Mutations in a nanobody designed against an HPt domain-containing protein

The target is an HPt domain-containing protein from Desulfovibrionales: MLGLFETQARERMVQLKAAQAAWDVTAARLCLHSLVNISGAVHAYGMSEQTKALGDAVKNDDRDMAGQLLEALEREVDLVLRQVVVLLAALAKDPASVWDAVLPD

The starting nanobody, numbered sequentially along its chain: QVQLVESGGGLVQPRGSLRLSCAASGFIDSIAAISWYRQAPGKEREMVSTILFRLDRTNYSDSVKGRFTISRDNAKNTVYLHMNSLKPEDTAVYYCNALTEDGEPWGQGTQVTVSS

Folding the sequences together gives this model.
């Protein structure tokens, strides 16, 4: 689950940034829907909440707020991804360290 | 780069409660998880509870499940271990440990003693 999360999150962020740069609302909303599902599946609820807030700004055609929220979401996704890498490495080296908290569903 | 300071230990009667604090400083954005461990005299150090920072998950060892609660105060960069229904076998030095991008620093420990 966490490895799939990394691949999907990176791809959707690239697609979201392109959609928002072109203000392609339909494409942006599809990317955001995917990001909500991806983040929820790994319990990254901070990321999920920011994704939903950006979705609201896009639906309301608030381009300035959407721009600000995209920057914040990028930072959050980067932090989540870096922490996933750290957690997987710790699990591989010592399965007893944080295993119950990281184990996939 | 991350420093951890534990506090809140002390002497308590059986069935009592304590709250331990683990205050984090330095490059706190690098923290992926904070864990509480404990070590009783003559025993190996054991994991008590872990909280993940960005994945919003927690776990507990079987020996403390239902009695201890781990929580986080993001504004204070502090993780708490709420210990209830304490037993003499909970007597130990409690350490916090951070799993970070740059290493796994430990705090210096705080003594919890549950009197008989």
């Amino acid at each position: 689950m966490l490895g799939l999360f990394e691949t999907q999150a990176r791809e959707r962020m690239v697609q979201l940034k392109a959609a928002q740069a072109a203000w392609d609302v339909t494409a942006a909303r599809l990317c955001l829907h995917s990001l909500v599902n991806i983040s929820g599946a790994v319990h990254a609820y901070g990321m999920s909440e920011q994704t939903k807030a950006l979705g609201d700004a896009v639906k309301n055609d608030d381009r300035d707020m959407a721009g600000q929220l995209l920057e914040a979401l990028e930072r959050e996704v980067d932090l989540v991804l870096r922490q996933v890498v750290v957690l997987l490495a710790a699990l591989a080296k010592d399965p007893a360290s944080v295993w119950d908290a990281v184990l996939p569903d | 780069q991350v420093q951890l300071v534990e506090s809140g230990g002390g002497l308590v009667q059986p069935r009592g409660s304590l709250r331990l604090s683990c205050a984090a400083s330095g490059f706190i954005d690098s923290i992926a998880a904070i864990s509480w461990y404990r070590q009783a005299p003559g025993k190996e150090r054991e994991m008590v509870s872990t909280i993940l920072f960005r994945l919003d998950r927690t776990n507990y060892s079987d020996s403390v499940k239902g009695r201890f609660t781990i929580s986080r105060d993001n504004a204070k960069n502090t993780v708490y271990l709420h210990m209830n229904s304490l037993k003499p076998e909970d007597t130990a030095v409690y350490y916090c440990n951070a799993l970070t991008e740059d290493g796994e620093p430990w705090g210096q420990g705080t003594q919890v003693t549950v009197s008989s």

Every structure and every change in binding reported here is a prediction, not a measurement.

Design 1. The mutation is L52T, in the binder's CDR2, where the leucine rests against target L87 and A101. With L52T, the binder may well bind the target far more avidly, and this becomes the best design so far. T52 keeps target L87 and trades A101 for V102, while binder D56 and R57 lose hydrogen bonds to the backbone of target Y45 and A101, respectively. The contacts alone do not explain so large a gain; perhaps a shorter side chain lets the loop settle more comfortably.

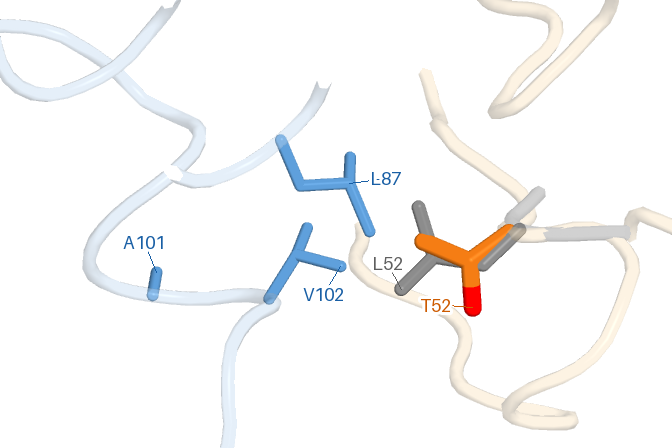
L52T beside target L87, A101 and V102, with the old side chain gray, the new one orange and target residues blue. Dashes in these pictures mark polar contacts in a single prediction; the description keeps to bonds found in a majority of the models.

Design 2. I31P+L55A+L99V changes all three CDRs. Binder I31 makes a backbone hydrogen bond to target Q83, L55 touches target V84, and L99 lies against target V86, L87, A90 and W99. Edited this way, the binder is predicted to bind much less strongly, and design 1 stays. The pose shifts, none of the new residues holds a steady contact, and binder D29 and E101 lose target L79 and R82, respectively. Shortening two leucines and stiffening CDR1 with proline could each contribute.

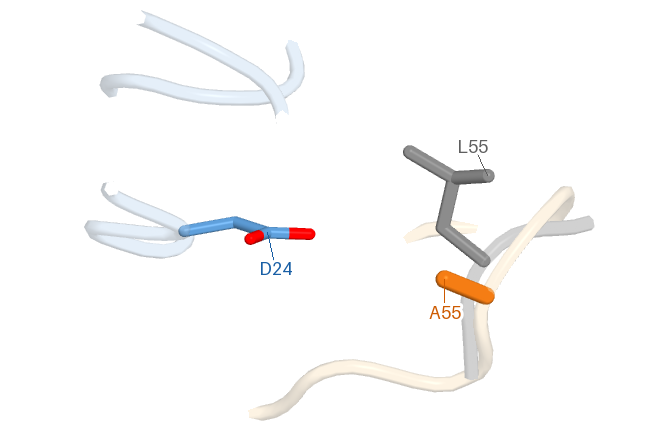
L55A near target D24, with the old binder laid onto the new pose.

Design 3. D29T+A32R alters CDR1, where D29 touches target L79 and A32 sits against target Q83, V86 and L87. The prediction places this pair far below the best design so far, and it is dropped. No reliable binding pose emerges. A long, charged arginine seems ill suited to the largely nonpolar spot that alanine occupies, although D29T may share the blame.

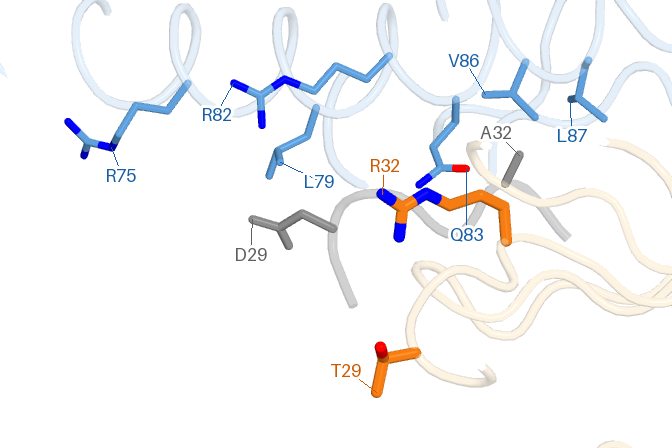
A32R and D29T with target R75, L79, R82, Q83, V86 and L87.

Design 4. A32V alone adds two methyl groups to the binder residue facing target Q83, V86 and L87. Introducing it sharply lowers the predicted affinity, so design 1 remains the base. The complex cannot be modelled with confidence. Valine is chemically compatible with this patch, which suggests that its branched shape is hard to accommodate in this particular design.

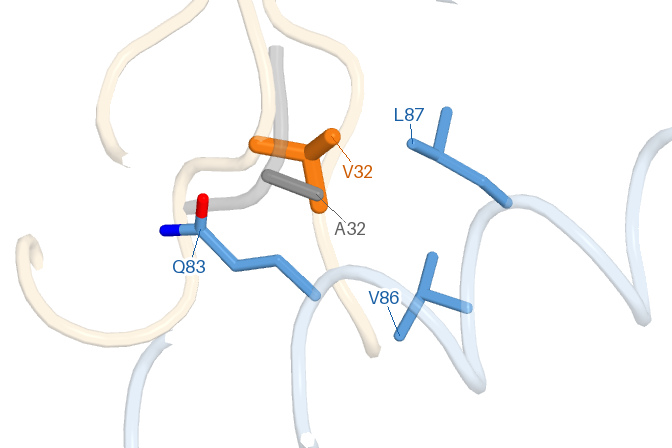
A32V with target Q83, V86 and L87.

Design 5. D56Q+N59R changes CDR2, where D56 leans on target Y45 and N59 on target V102. Carrying both, the binder is probably stronger than design 1, and it becomes the best design so far. Q56 keeps target Y45 and adds a backbone-to-backbone hydrogen bond with target H43. R59 touches target A101, and binder L55 gains target L2. Removing a negative charge and adding a positive one may suit the target's acidic tail, which includes D100 and D105, but neither mutation can be credited separately.

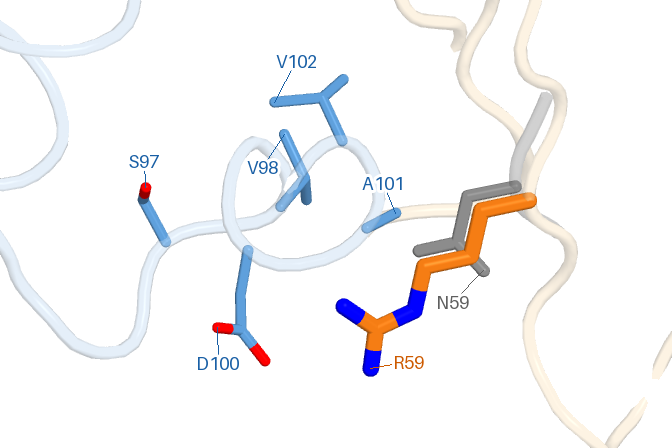
N59R with target S97, V98, D100, A101 and V102.

Design 6. In A33I+R54K+L55P, the CDR1 alanine has no steady target contact to begin with. Binder R54 lies along target E76, L79, V80 and Q83, with a salt bridge to E76 and a backbone hydrogen bond to Q83, while L55 touches target L2, V42 and V84. The computed binding call is a loss, and design 5 stands. The binder docks elsewhere: I33 meets target Q15 and A27, K54 makes a backbone hydrogen bond to target D24, and P55 touches target A22 and D24. Lysine keeps the charge but not arginine's shape, and proline restricts the backbone, so CDR2 may no longer match its original site.

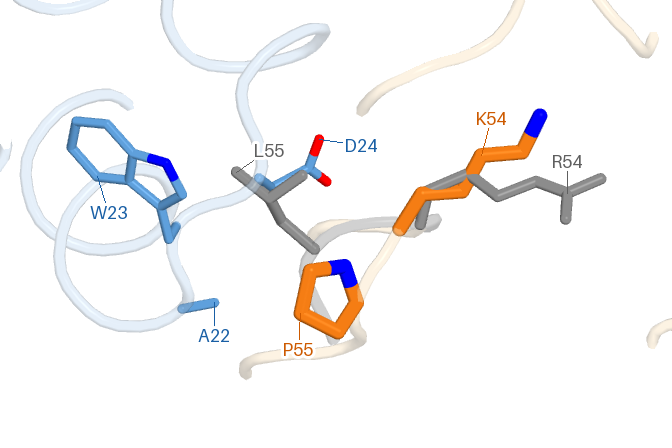
R54K and L55P with target A22, W23 and D24, the old binder laid onto the new pose.

Design 7. T52V+R57M replaces two polar CDR2 residues with nonpolar ones. T52 touches target L87, and R57 touches target H43, A101 and V102 while hydrogen bonding to the A101 backbone. With this pair, the binder may well bind far less avidly, and neither mutation is kept. V52 touches target V102 instead of L87, and M57 lies against target H43, V102, L103 and P104. Binder L55 loses target L2, and Q56 loses target Y45. Methionine cannot donate arginine's hydrogen bond or complement the acidic tail, which may matter, as may the loss of threonine's hydroxyl.

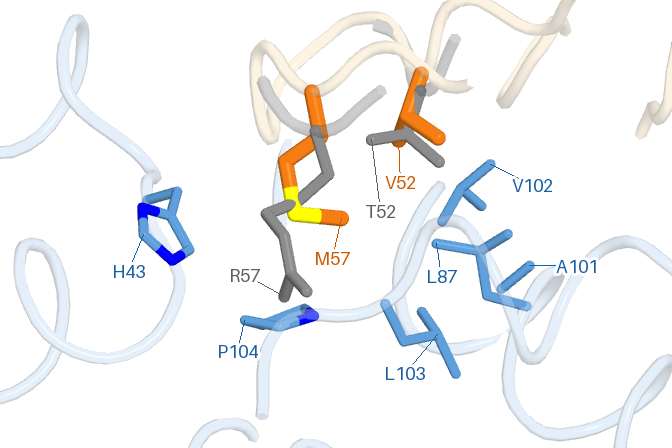
R57M and T52V with target H43, L87, A101, V102, L103 and P104.

Design 8. A32V is now made in design 5, where the alanine still faces target Q83, V86 and L87. The edited binder is expected to bind less strongly, so design 5 is retained. This time a pose holds: V32 keeps all three contacts, and binder T50 gains target W99. The contacts do not account for the loss. The milder penalty than in design 4 suggests that tolerance for valine depends on the state of CDR2.

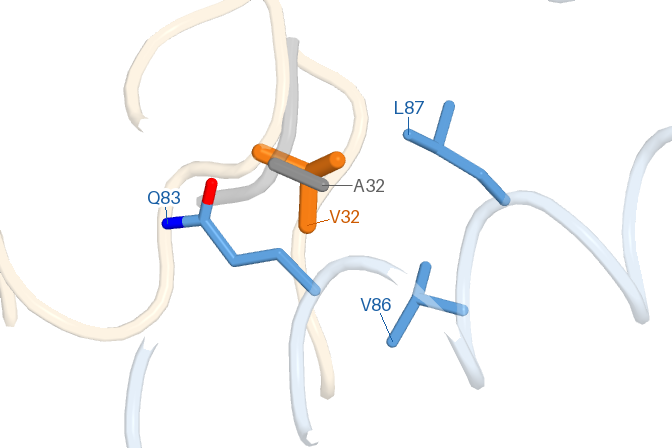
A32V against target Q83, V86 and L87.

Design 9. R54Y+R59N removes two CDR2 arginines. R54 bridges to target E76 and lies along L79, V80 and Q83, and R59 touches target A101. The prediction ranks the pair far below the best design so far, which is unchanged. Y54 keeps target L79, V80 and Q83, including the backbone hydrogen bond, but loses E76, while N59 still touches target A101. Binder A32 gains a backbone hydrogen bond to target Q83 and T50 gains target V102, but L55 loses target L2 and Q56 loses its bond to target H43. Giving up two positive charges near acidic target residues is a plausible cause.

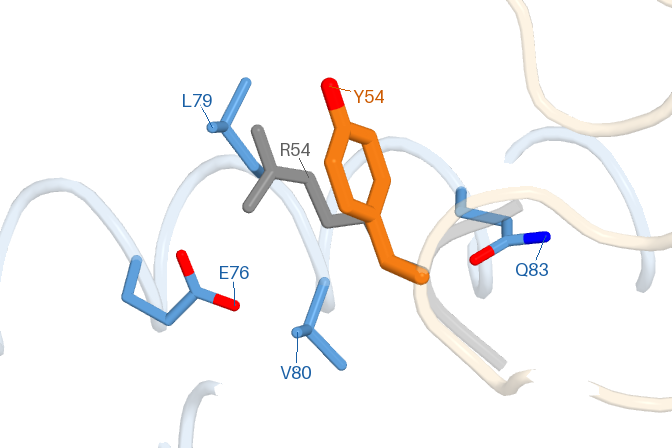
R54Y with target E76, L79, V80 and Q83.

Design 10. R59S alone shortens the CDR2 residue that touches target A101. Introducing it greatly lowers the predicted affinity, and R59 stays. No dependable pose is found. Serine lacks both the reach and the charge of arginine, either of which may help hold the target's tail near D100. Design 1 binds in the model with N59, so arginine is evidently not required in every setting.

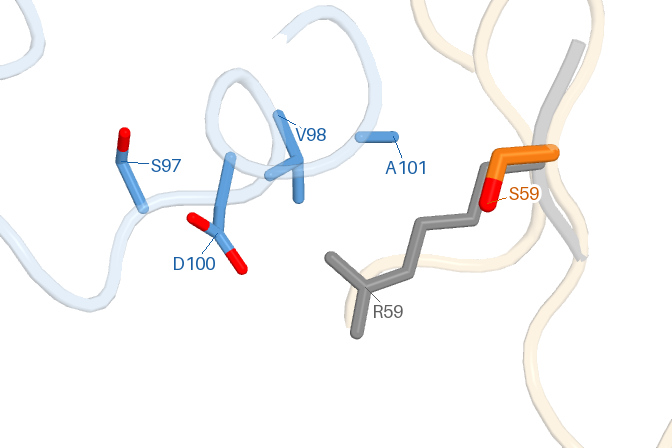
R59S with target S97, V98, D100 and A101, the variant laid onto the earlier pose.

Design 11. A32N+R59T+L99W changes one residue in each CDR. Binder A32 faces target Q83, V86 and L87, R59 touches target A101, and L99 rests on target V86, L87 and A90. Carrying these, the binder is probably much weaker than design 5, and they are discarded. The model finds no convincing placement. Polar asparagine and bulky tryptophan may both fit the V86 and L87 patch poorly, but design 10 suggests that losing R59 could be enough.

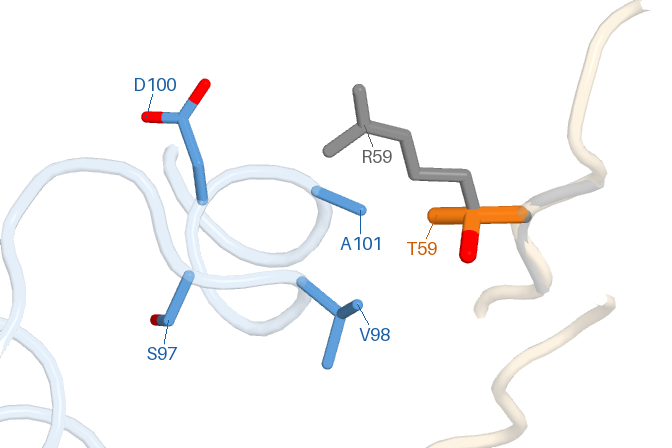
R59T with target S97, V98, D100 and A101, the variant laid onto the earlier pose.

Design 12. R59Y+E101L replaces binder R59, which touches target A101, and binder E101 in CDR3, which forms a salt bridge with target R82 and touches V86. The predicted binding call is a large loss, leaving design 5 in place. The binder has no well-defined pose. Leucine could suit target V86 but cannot pair with R82, and tyrosine removes the charge at binder position 59; their effects cannot be separated.

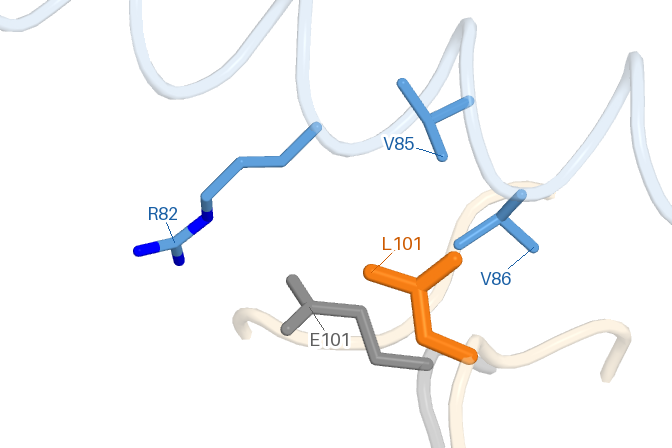
E101L with target R82, V85 and V86, the variant laid onto the earlier pose.

Design 13. I31H+A33V+L55Y alters CDR1 and CDR2. Binder I31 makes its backbone hydrogen bond to target Q83, A33 has no steady contact, and L55 sits among target L2, V42 and V84. With these mutations, the binder may well bind far less avidly, and none is carried forward. The docking is too uncertain to assign contacts. Tyrosine may be too large and polar for the leucine's site, though the CDR1 changes could also contribute.

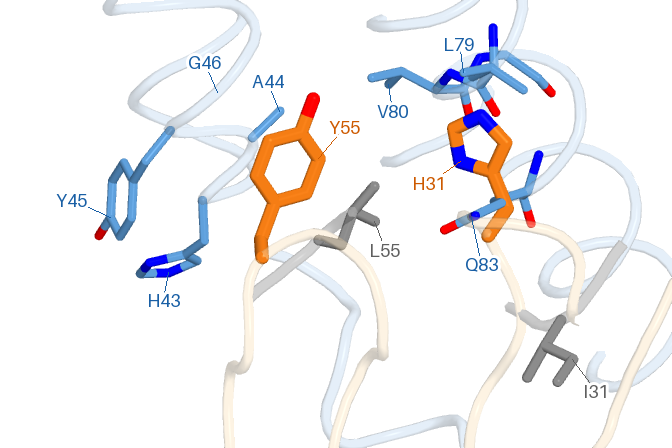
L55Y and I31H with target H43 to G46, L79 to L81 and Q83, the variant laid onto the earlier pose.

Design 14. L55R alone replaces the CDR2 leucine among target L2, V42 and V84. So edited, the binder is predicted to bind much less strongly, and design 5 is kept. No trustworthy pose results. The likely reason is that a long, charged side chain fits badly among aliphatic residues that offer it no countercharge.

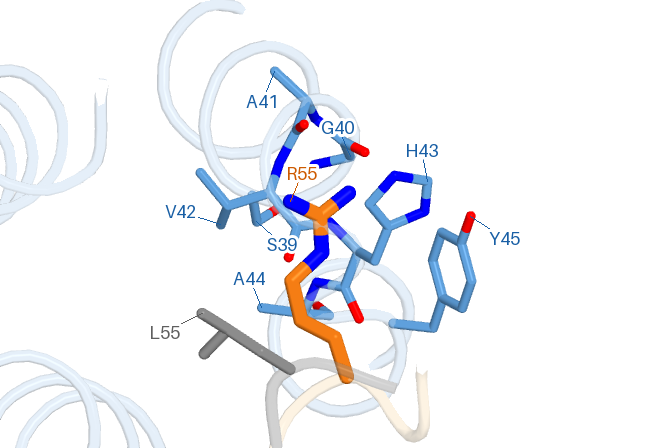
L55R with target S39 to Y45, the variant laid onto the earlier pose.

Design 15. L55F+R59Y puts aromatic rings at two CDR2 positions, where L55 meets target L2, V42 and V84 and R59 meets target A101. The calculation places it far below the best design so far, and it is set aside. Again the binder's placement is unresolved. Phenylalanine stays nonpolar but may be too broad for the site. Since R59 is also lost, this design does not show that on its own.

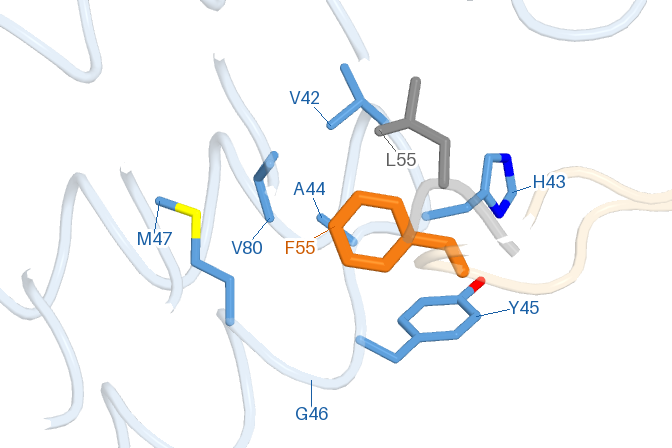
L55F with target V42 to M47 and V80, the variant laid onto the earlier pose.

Design 16. A32V+T52G+R57K changes CDR1 and CDR2. Binder A32 faces target Q83, V86 and L87, T52 touches target L87, and R57 touches target H43, A101 and V102 with a hydrogen bond to the A101 backbone. Introducing the three raises the predicted affinity above design 5, and all are kept. V32 touches target Q83 and V86, and G52 only grazes target V102. K57 keeps target H43 and V102, hydrogen bonds to the L103 backbone and forms a salt bridge with D105. Binder S35 and T50 gain target W99, and L55 gains target V102. Glycine may free room for the valine, unfavorable alone in designs 4 and 8, and let the tail approach more closely, but no mutation here can be credited individually.

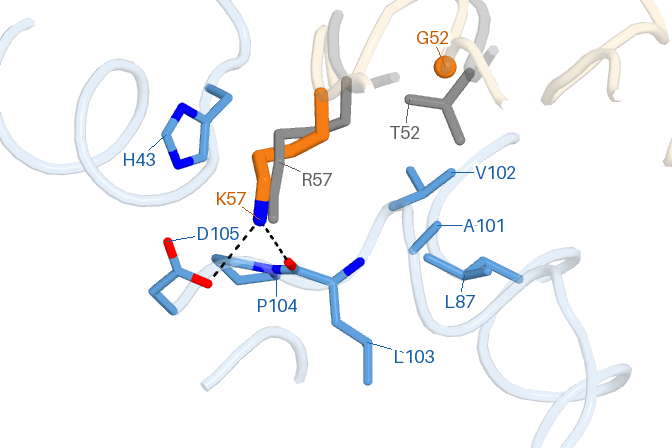
R57K and T52G with target H43, L87 and A101 to D105.

The best design overall is design 16, which carries A32V+L52G+D56Q+R57K+N59R relative to the start. It is predicted to bind far more strongly than the starting nanobody, with a confidently modelled interface.

Its sequence is: QVQLVESGGGLVQPRGSLRLSCAASGFIDSIVAISWYRQAPGKEREMVSTIGFRLQKTRYSDSVKGRFTISRDNAKNTVYLHMNSLKPEDTAVYYCNALTEDGEPWGQGTQVTVSS

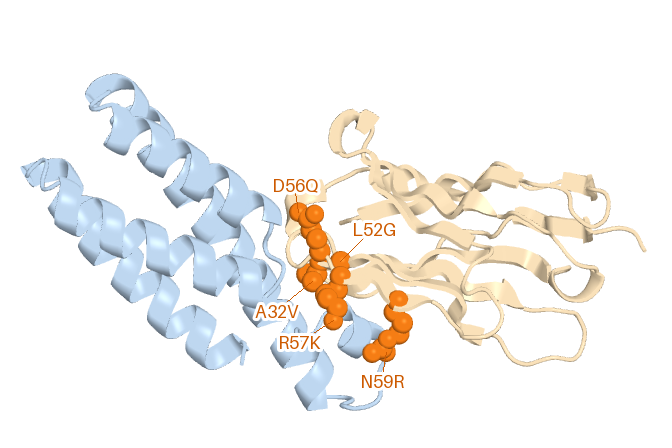
The whole final complex, with the target pale blue, the binder pale orange and side chains that differ from the start as orange spheres.

The predictions favor a binder that grips both the target helix from E76 to A90 and the tail from V98 to D105. On the helix, they favor charged partners flanking a nonpolar center: binder R54 pairs with target E76, binder E101 pairs with target R82, and binder L99 covers target V86, L87 and A90. The backbones of binder I31 and R54 hydrogen bond to target Q83. These positions are changed only in combinations, so their individual weights are uncertain. Binder position 32 suits alanine, with valine favored only alongside G52 and K57.

In CDR2, the predictions favor a small residue at 52 and leucine at 55, which fits among target L2, V42, V84 and V102. Binder Q56 lies against target Y45 and bonds through its backbone to H43. Long, positive side chains suit the tail, where in the final model binder K57 pairs with target D105 and R59 with target D100. Binder A33, S35, T50, N97, L99 and E104 surround target W99, and framework Y37 and M47 meet target V98.

The predictions disfavor arginine at binder position 55 and serine in place of R59, each tested alone. On the weaker evidence of combined mutations, they also disfavor proline at 31 or 55, alanine or aromatics at 55, polar or charged residues at 32, resizing L99, and removing the charges at 54, 57 or 101.